The target is immunity protein 50 of a Streptomyces polymorphic toxin system.

Target sequence: MELINLSDEEQGVVVRILRGGKFGEQPEYDFLEAEIIVSSHFAQGRLDLSISGYDLEVWRALLVSLSSGRSVTWLESGRSPRLIVNPEGDSGCAEISVYDAPVSQIEVTVPVSIDANWISRHRSKLDAIEREFPLI

Starting minibinder sequence: GTREVVSFQGYALEVEEDENEYTFRLYDDEDGEVDEENKVGELTLYKENGKLKSKFELEKEVDPDDYRDLYEAIKTIKQIMAKRLAAAQ

Computed backbone of the complex, before any changes:
């Protein structure tokens, strides 16, 4: 189930929720297990990602910032990969960067074409994730 | 108590729950292995006089950058557990 899909016909970045995670045997989820995938014709990368309820709250707020054209960085420090979304000054393009913070320290930047509805689509994806994986 | 192993923020966590205490044993998870040689430390969450308390013990000295990553993982675990334990009351 995709939380983020910033892709065009050539290349892109996807964050996919794999399952809910738990620190114990309770029925409720404590966090989400996910993956971030970078794809292009010449290169592909995949990183594991843990997403908290706080991370989802931050992402919702960042979608507001993105709607005003601001560049955002999602995910805090630590061993989480960072996602940087930079809507270019002209409409129709964005730069998506993924930084593999603790292990390789490699940053991959992928330019993608985006349409006028990309923010509303990502709000809908976030709503769907929160319905499918309710967090405490 | 019940013991589970989960991956979280690049660490493998061995989680043990007892009556009033949670123990999180943190291991480096570069290969998805839980190995005592890779143990980083241990976080204990417990209630004392109705308040949630925590204690963290390092297994060994760590570089400053590794400590920063470890601190963020611990902070996030404590935040999640505080929210869960408050909701369970």

All structures and outcomes described here are computed predictions, and none has been measured in an experiment.

In the first round, Y11->H seems to diminish predicted affinity. In the binder's second strand, tyrosine and histidine both rest against target R79, although binder T2 loses touch with target E25. The smaller ring may cover the arginine less well. The starting design remains the template, the best design so far and the basis for the next change.

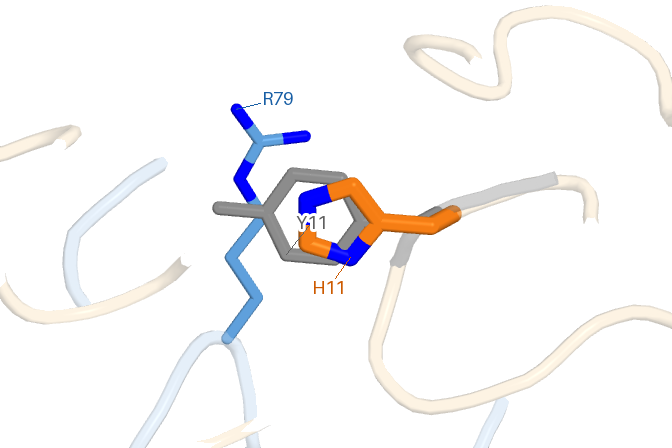
Y11->H beside target R79, with the old side chain in gray, the new one in orange and target residues in blue. Here and below, any dashes link polar atoms that lie close in one sampled model; some don't hold up in repeat predictions, and the text doesn't count them.

Variant T2->I gives a predicted loss of affinity. This loop position still lies against target E25, where a hydrocarbon is probably a poorer neighbor for the acid than threonine. Elsewhere, binder K83 gains a salt bridge to target E57, while binder E72 and R84 lose their packing against target G78 and Q26, respectively.

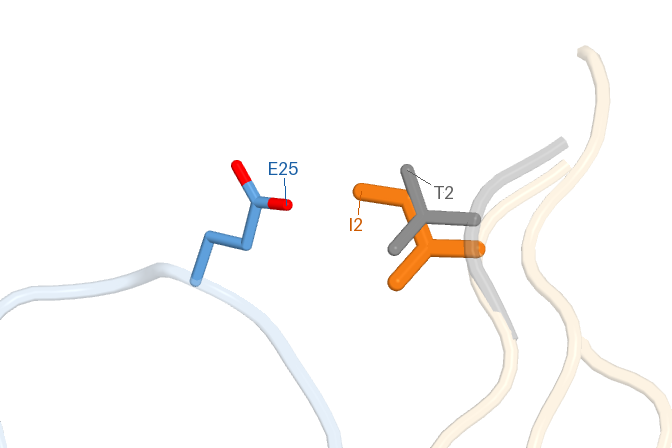
T2->I beside target E25.

The variant combining D69->G and R84->L is predicted to be strongly affinity-lowering. In the template's helix, D69 lies against target G78 and R79, while R84 forms a salt bridge to target D30, hydrogen-bonds to target Q26 and touches target I136. The variant cannot be placed reliably on the target. Lost charge pairing and a helix loosened by glycine are both plausible causes.

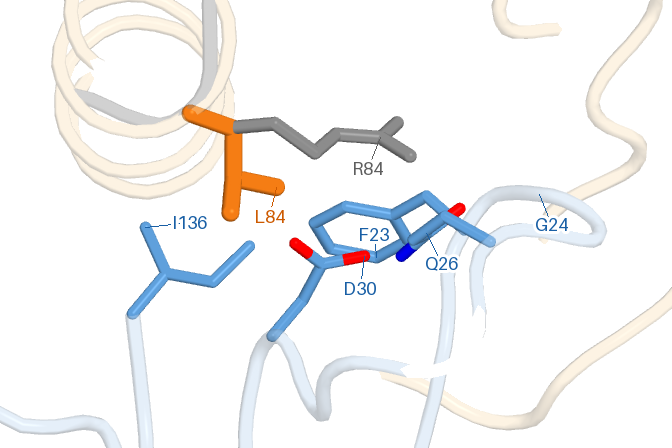
R84->L laid onto the earlier design's pose, near target Q26, D30 and I136.

Together, the Q9->R and L13->F changes hurt predicted binding. At binder loop position 9, a main-chain hydrogen bond to target S50 gives way to one from the arginine to that serine's backbone, and a salt bridge to target D55 appears. In the second strand, however, phenylalanine fails to keep leucine's contact with target F23. That loss may outweigh the new ion pair, but neither change is tested alone.

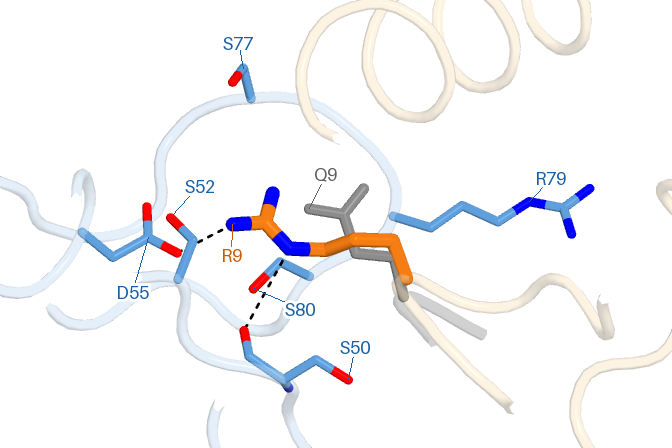
Q9->R among target S50, D55 and R79.

Relative to the template, F8->L greatly weakens the modelled association. Binder F8, in the first strand, nestles against target F23, F31 and S50, and with leucine there no dependable binding arrangement emerges. Since leucine is also hydrophobic, the site appears to need the size and flat face of an aromatic ring.

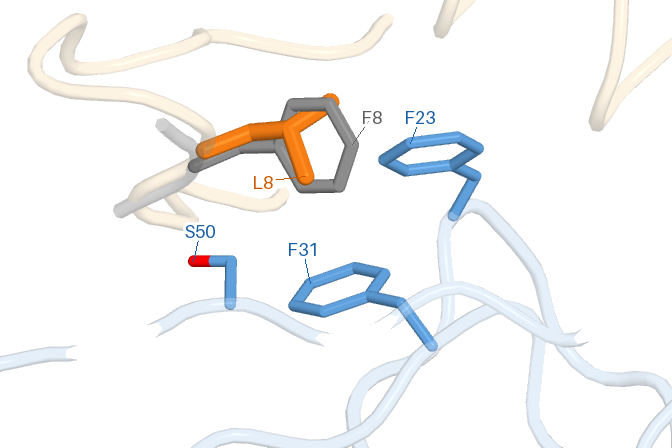
F8->L with target F23, F31 and S50.

The outcome of Q9->N with F24->M is a large loss of predicted binding. In the template, the backbone of Q9 bonds to target S50, and F24 in the third strand presses on target F23. The variant's placement is too uncertain to read contacts from. Removing a ring from the cluster around target F23 could be responsible, as could an altered loop.

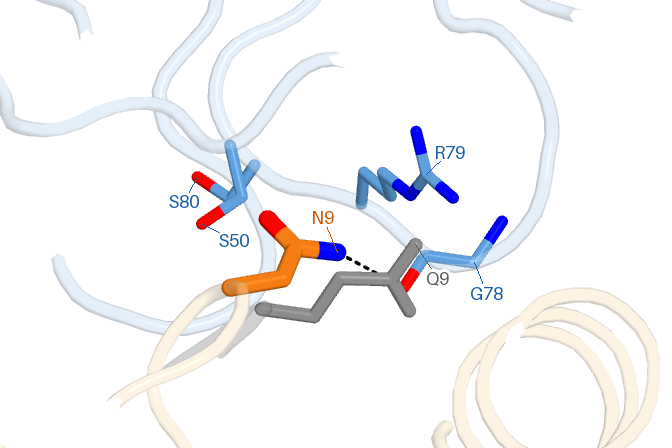
Q9->N near target S50 and R79.

Q9->K seems to enhance predicted affinity. Lysine retains the main-chain hydrogen bond to target S50, adds a bond to that residue's backbone, packs against it and forms a salt bridge with target D55. A flexible cation apparently reaches the acid without disturbing the loop's existing hold. Arginine also reached this acid, but in a variant lacking the original main-chain bond and binder L13. The K9 design becomes the template.

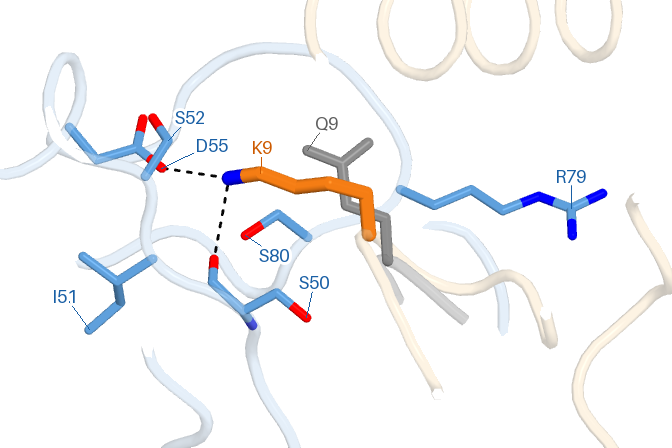
Q9->K with target S50, S52 and D55.

Variant N20->D with R84->E gives a large predicted loss of affinity, and its position on the target is unresolved. Binder N20 sits in a loop with no lasting target contact, whereas binder R84 bonds to target Q26 and pairs with target D30. Placing an acid opposite that aspartate is the likelier cause, though the paired changes leave this unproven.

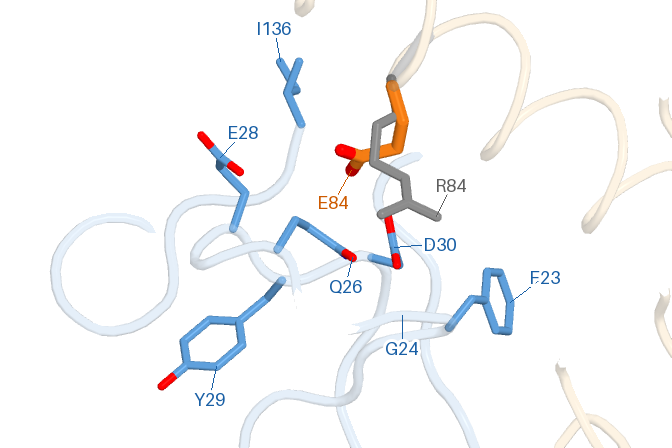
R84->E laid onto the earlier design's pose, near target Q26 and D30.

Variant E72->F is predicted to be roughly affinity-preserving. This helix position trades contact with target G78 for contact with target S77, suggesting that these small loop residues offer a ring little extra surface to bury. The template keeps E72.

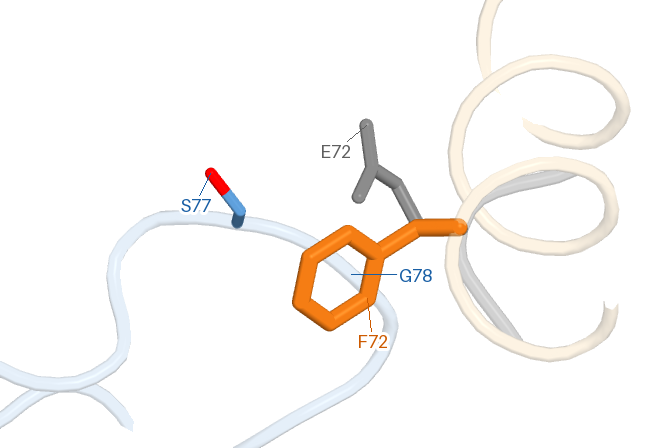
E72->F beside target S77 and G78.

The T2->N change is about neutral for predicted binding. T2 has no persistent target contact in the current template, and asparagine adds a hydrogen bond to target E25. Such a bond between loops may do little more than replace bonds to water. The change is not carried forward.

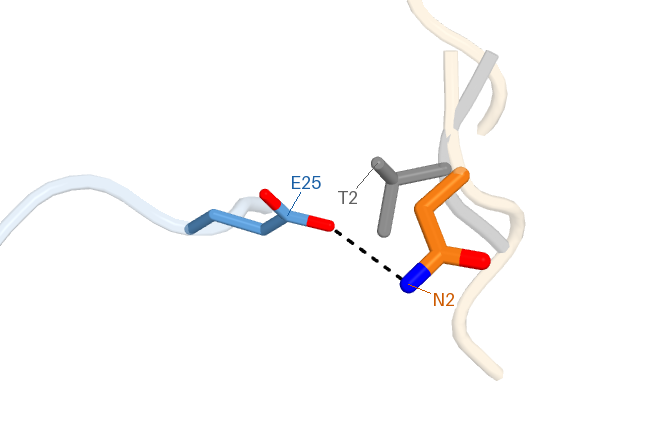
T2->N beside target E25.

Relative to the template, S7->N with Y11->M weakens the modelled association. Binder position 7, in the first strand, only grazes target F31 and S50 with either residue. Methionine still lies against target R79, but the hydrogen bonds to that arginine from binder Y11 and the G10 backbone disappear. Taken with the histidine result, this suggests a preference for tyrosine at position 11.

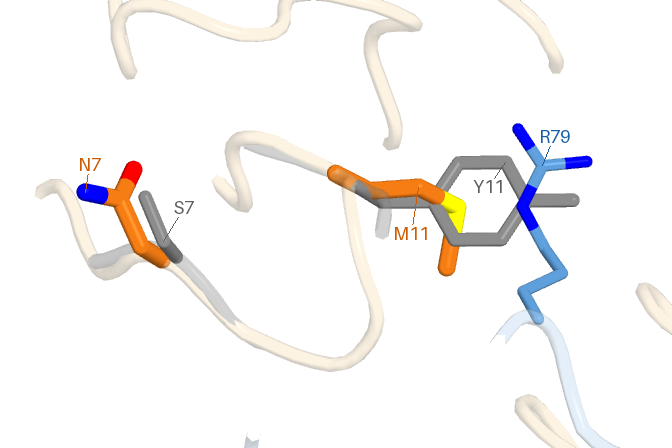
Y11->M and S7->N, shown with target R79.

The outcome of F8->L with G10->M is a large loss of predicted binding, with no trustworthy placement of the binder. In the template, F8 meets target F23, F31 and S50, and the G10 backbone bonds to target R79. Because F8->L alone was already very damaging, this round says little about methionine in the loop.

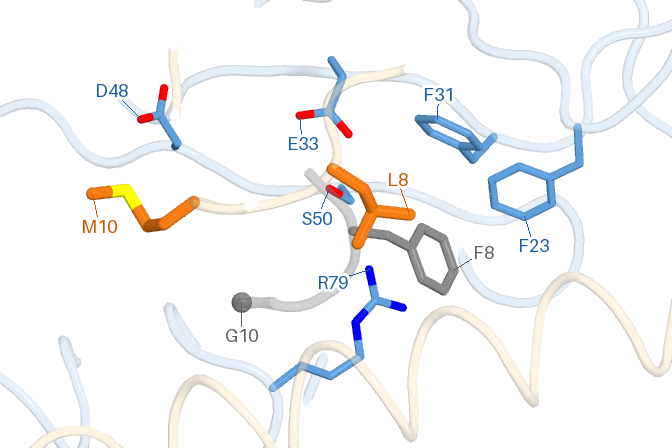
F8->L and G10->M with target F23, F31, S50 and R79.

S7->L with M81->N seems to diminish predicted affinity sharply. Leucine, like serine, merely brushes target F31 and S50. In the binder's helix, asparagine gives up most of methionine's contact with target F23, and nearby R84 loses its hydrogen bond to target Q26. A short polar residue in a hydrophobic cluster is the more probable explanation, although it is not isolated.

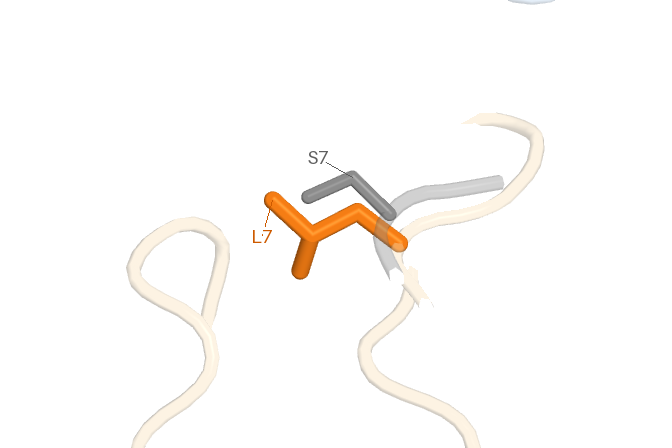
S7->L, with no target residue close enough to be drawn.

Variant R3->Y with K83->R gives a predicted gain in affinity. Binder R3 has no stable target contact, whereas tyrosine in this loop lies against target G24 and E25. In the helix, K83 touches only target I136; arginine keeps that contact, forms a salt bridge to target E57, and both stacks against and hydrogen-bonds to target Y54. Binder Q79 also comes to rest on that tyrosine. The added ring and the broad guanidinium group plausibly extend the interface, but their shares cannot be separated. Both changes join K9 in the template.

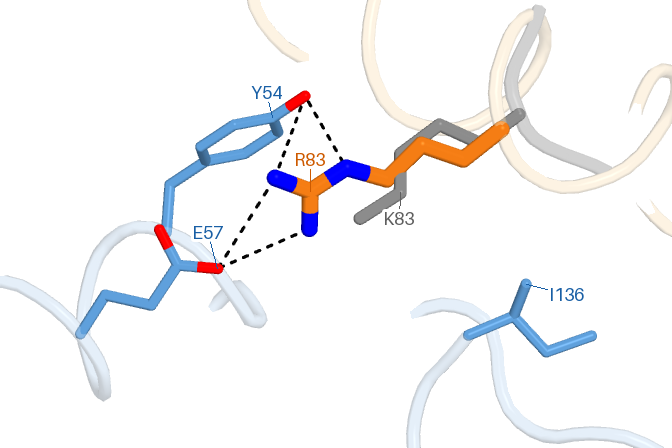
K83->R with target Y54, E57 and I136.

Variant K75->W is predicted to be affinity-lowering. Neither residue at this helix position holds a contact with the target. Binder E72 gains a hydrogen bond to target S77, but binder Q79 and R83 both let go of target Y54, so the bulky ring may act indirectly by shifting the helix.

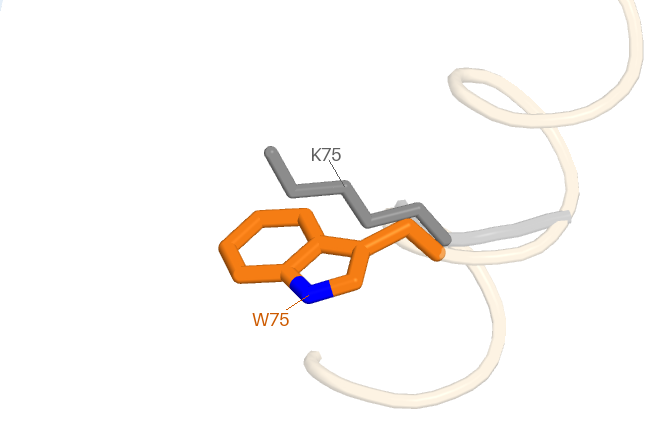
K75->W, with no target residue close enough to be drawn.

The Q79->L change hurts predicted binding, although leucine in the helix still meets target Y54. Binder V6 loses target F31, while binder V5 picks up target F23 and F31 and binder R84 reaches target I136. These rearranged contacts do not clearly explain the loss.

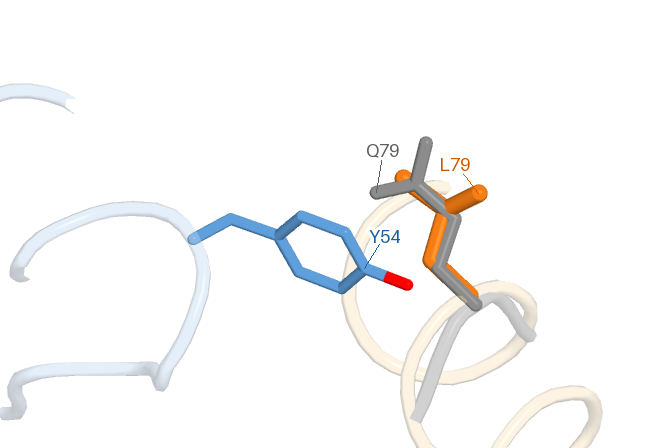
Q79->L beside target Y54.

Relative to the template, Y3->E with L13->M weakens the modelled association. Glutamate abandons the tyrosine's contacts with target G24 and E25, perhaps repelled by the latter. Methionine preserves leucine's contact with target F23, which binder V6 now also touches. The contacts point toward position 3, without excluding a cost at position 13.

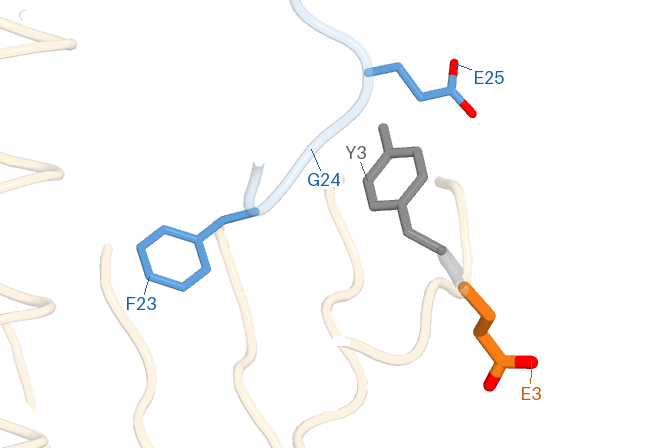
Y3->E near target F23, G24 and E25.

The best design overall carries R3->Y, Q9->K and K83->R. It is predicted to bind far better than the starting design, through a confidently modelled interface.

Final sequence: GTYEVVSFKGYALEVEEDENEYTFRLYDDEDGEVDEENKVGELTLYKENGKLKSKFELEKEVDPDDYRDLYEAIKTIKQIMARRLAAAQ

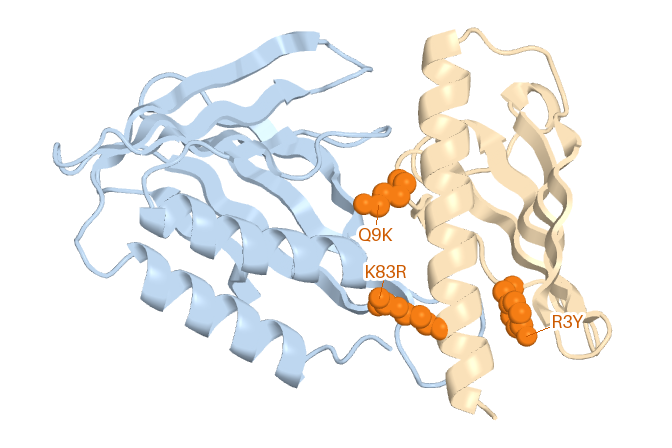
The final complex, with the target in pale blue, the binder in pale orange and the side chains changed by R3->Y, Q9->K and K83->R as orange spheres.

The predictions favor a binder that surrounds target F23 with hydrophobic side chains, here F8, L13, V15, F24 and I80, while binder V6 and F8 cover target F31. The aromatic ring at binder position 8 has the most direct support; paired changes also argue for keeping binder L13, F24 and M81.

Around this core, they favor long cations facing the target's acids: binder K9 at target D55, binder R84 at target D30, and binder R83 at target E57, where it also joins binder Q79 against target Y54. Target R79 is held by the binder's Y11 ring, G10 backbone and acidic D28, and a tyrosine at binder position 3 appears to suit target G24 and E25.

The predictions disfavor smaller or polar residues in the core, replacement of binder Y11, and variants that remove the positive charge at binder position 84 or put an acid at position 3. Added hydrophobicity at the rim brings no predicted benefit at binder position 72 and carries a cost at positions 2, 75 and 79.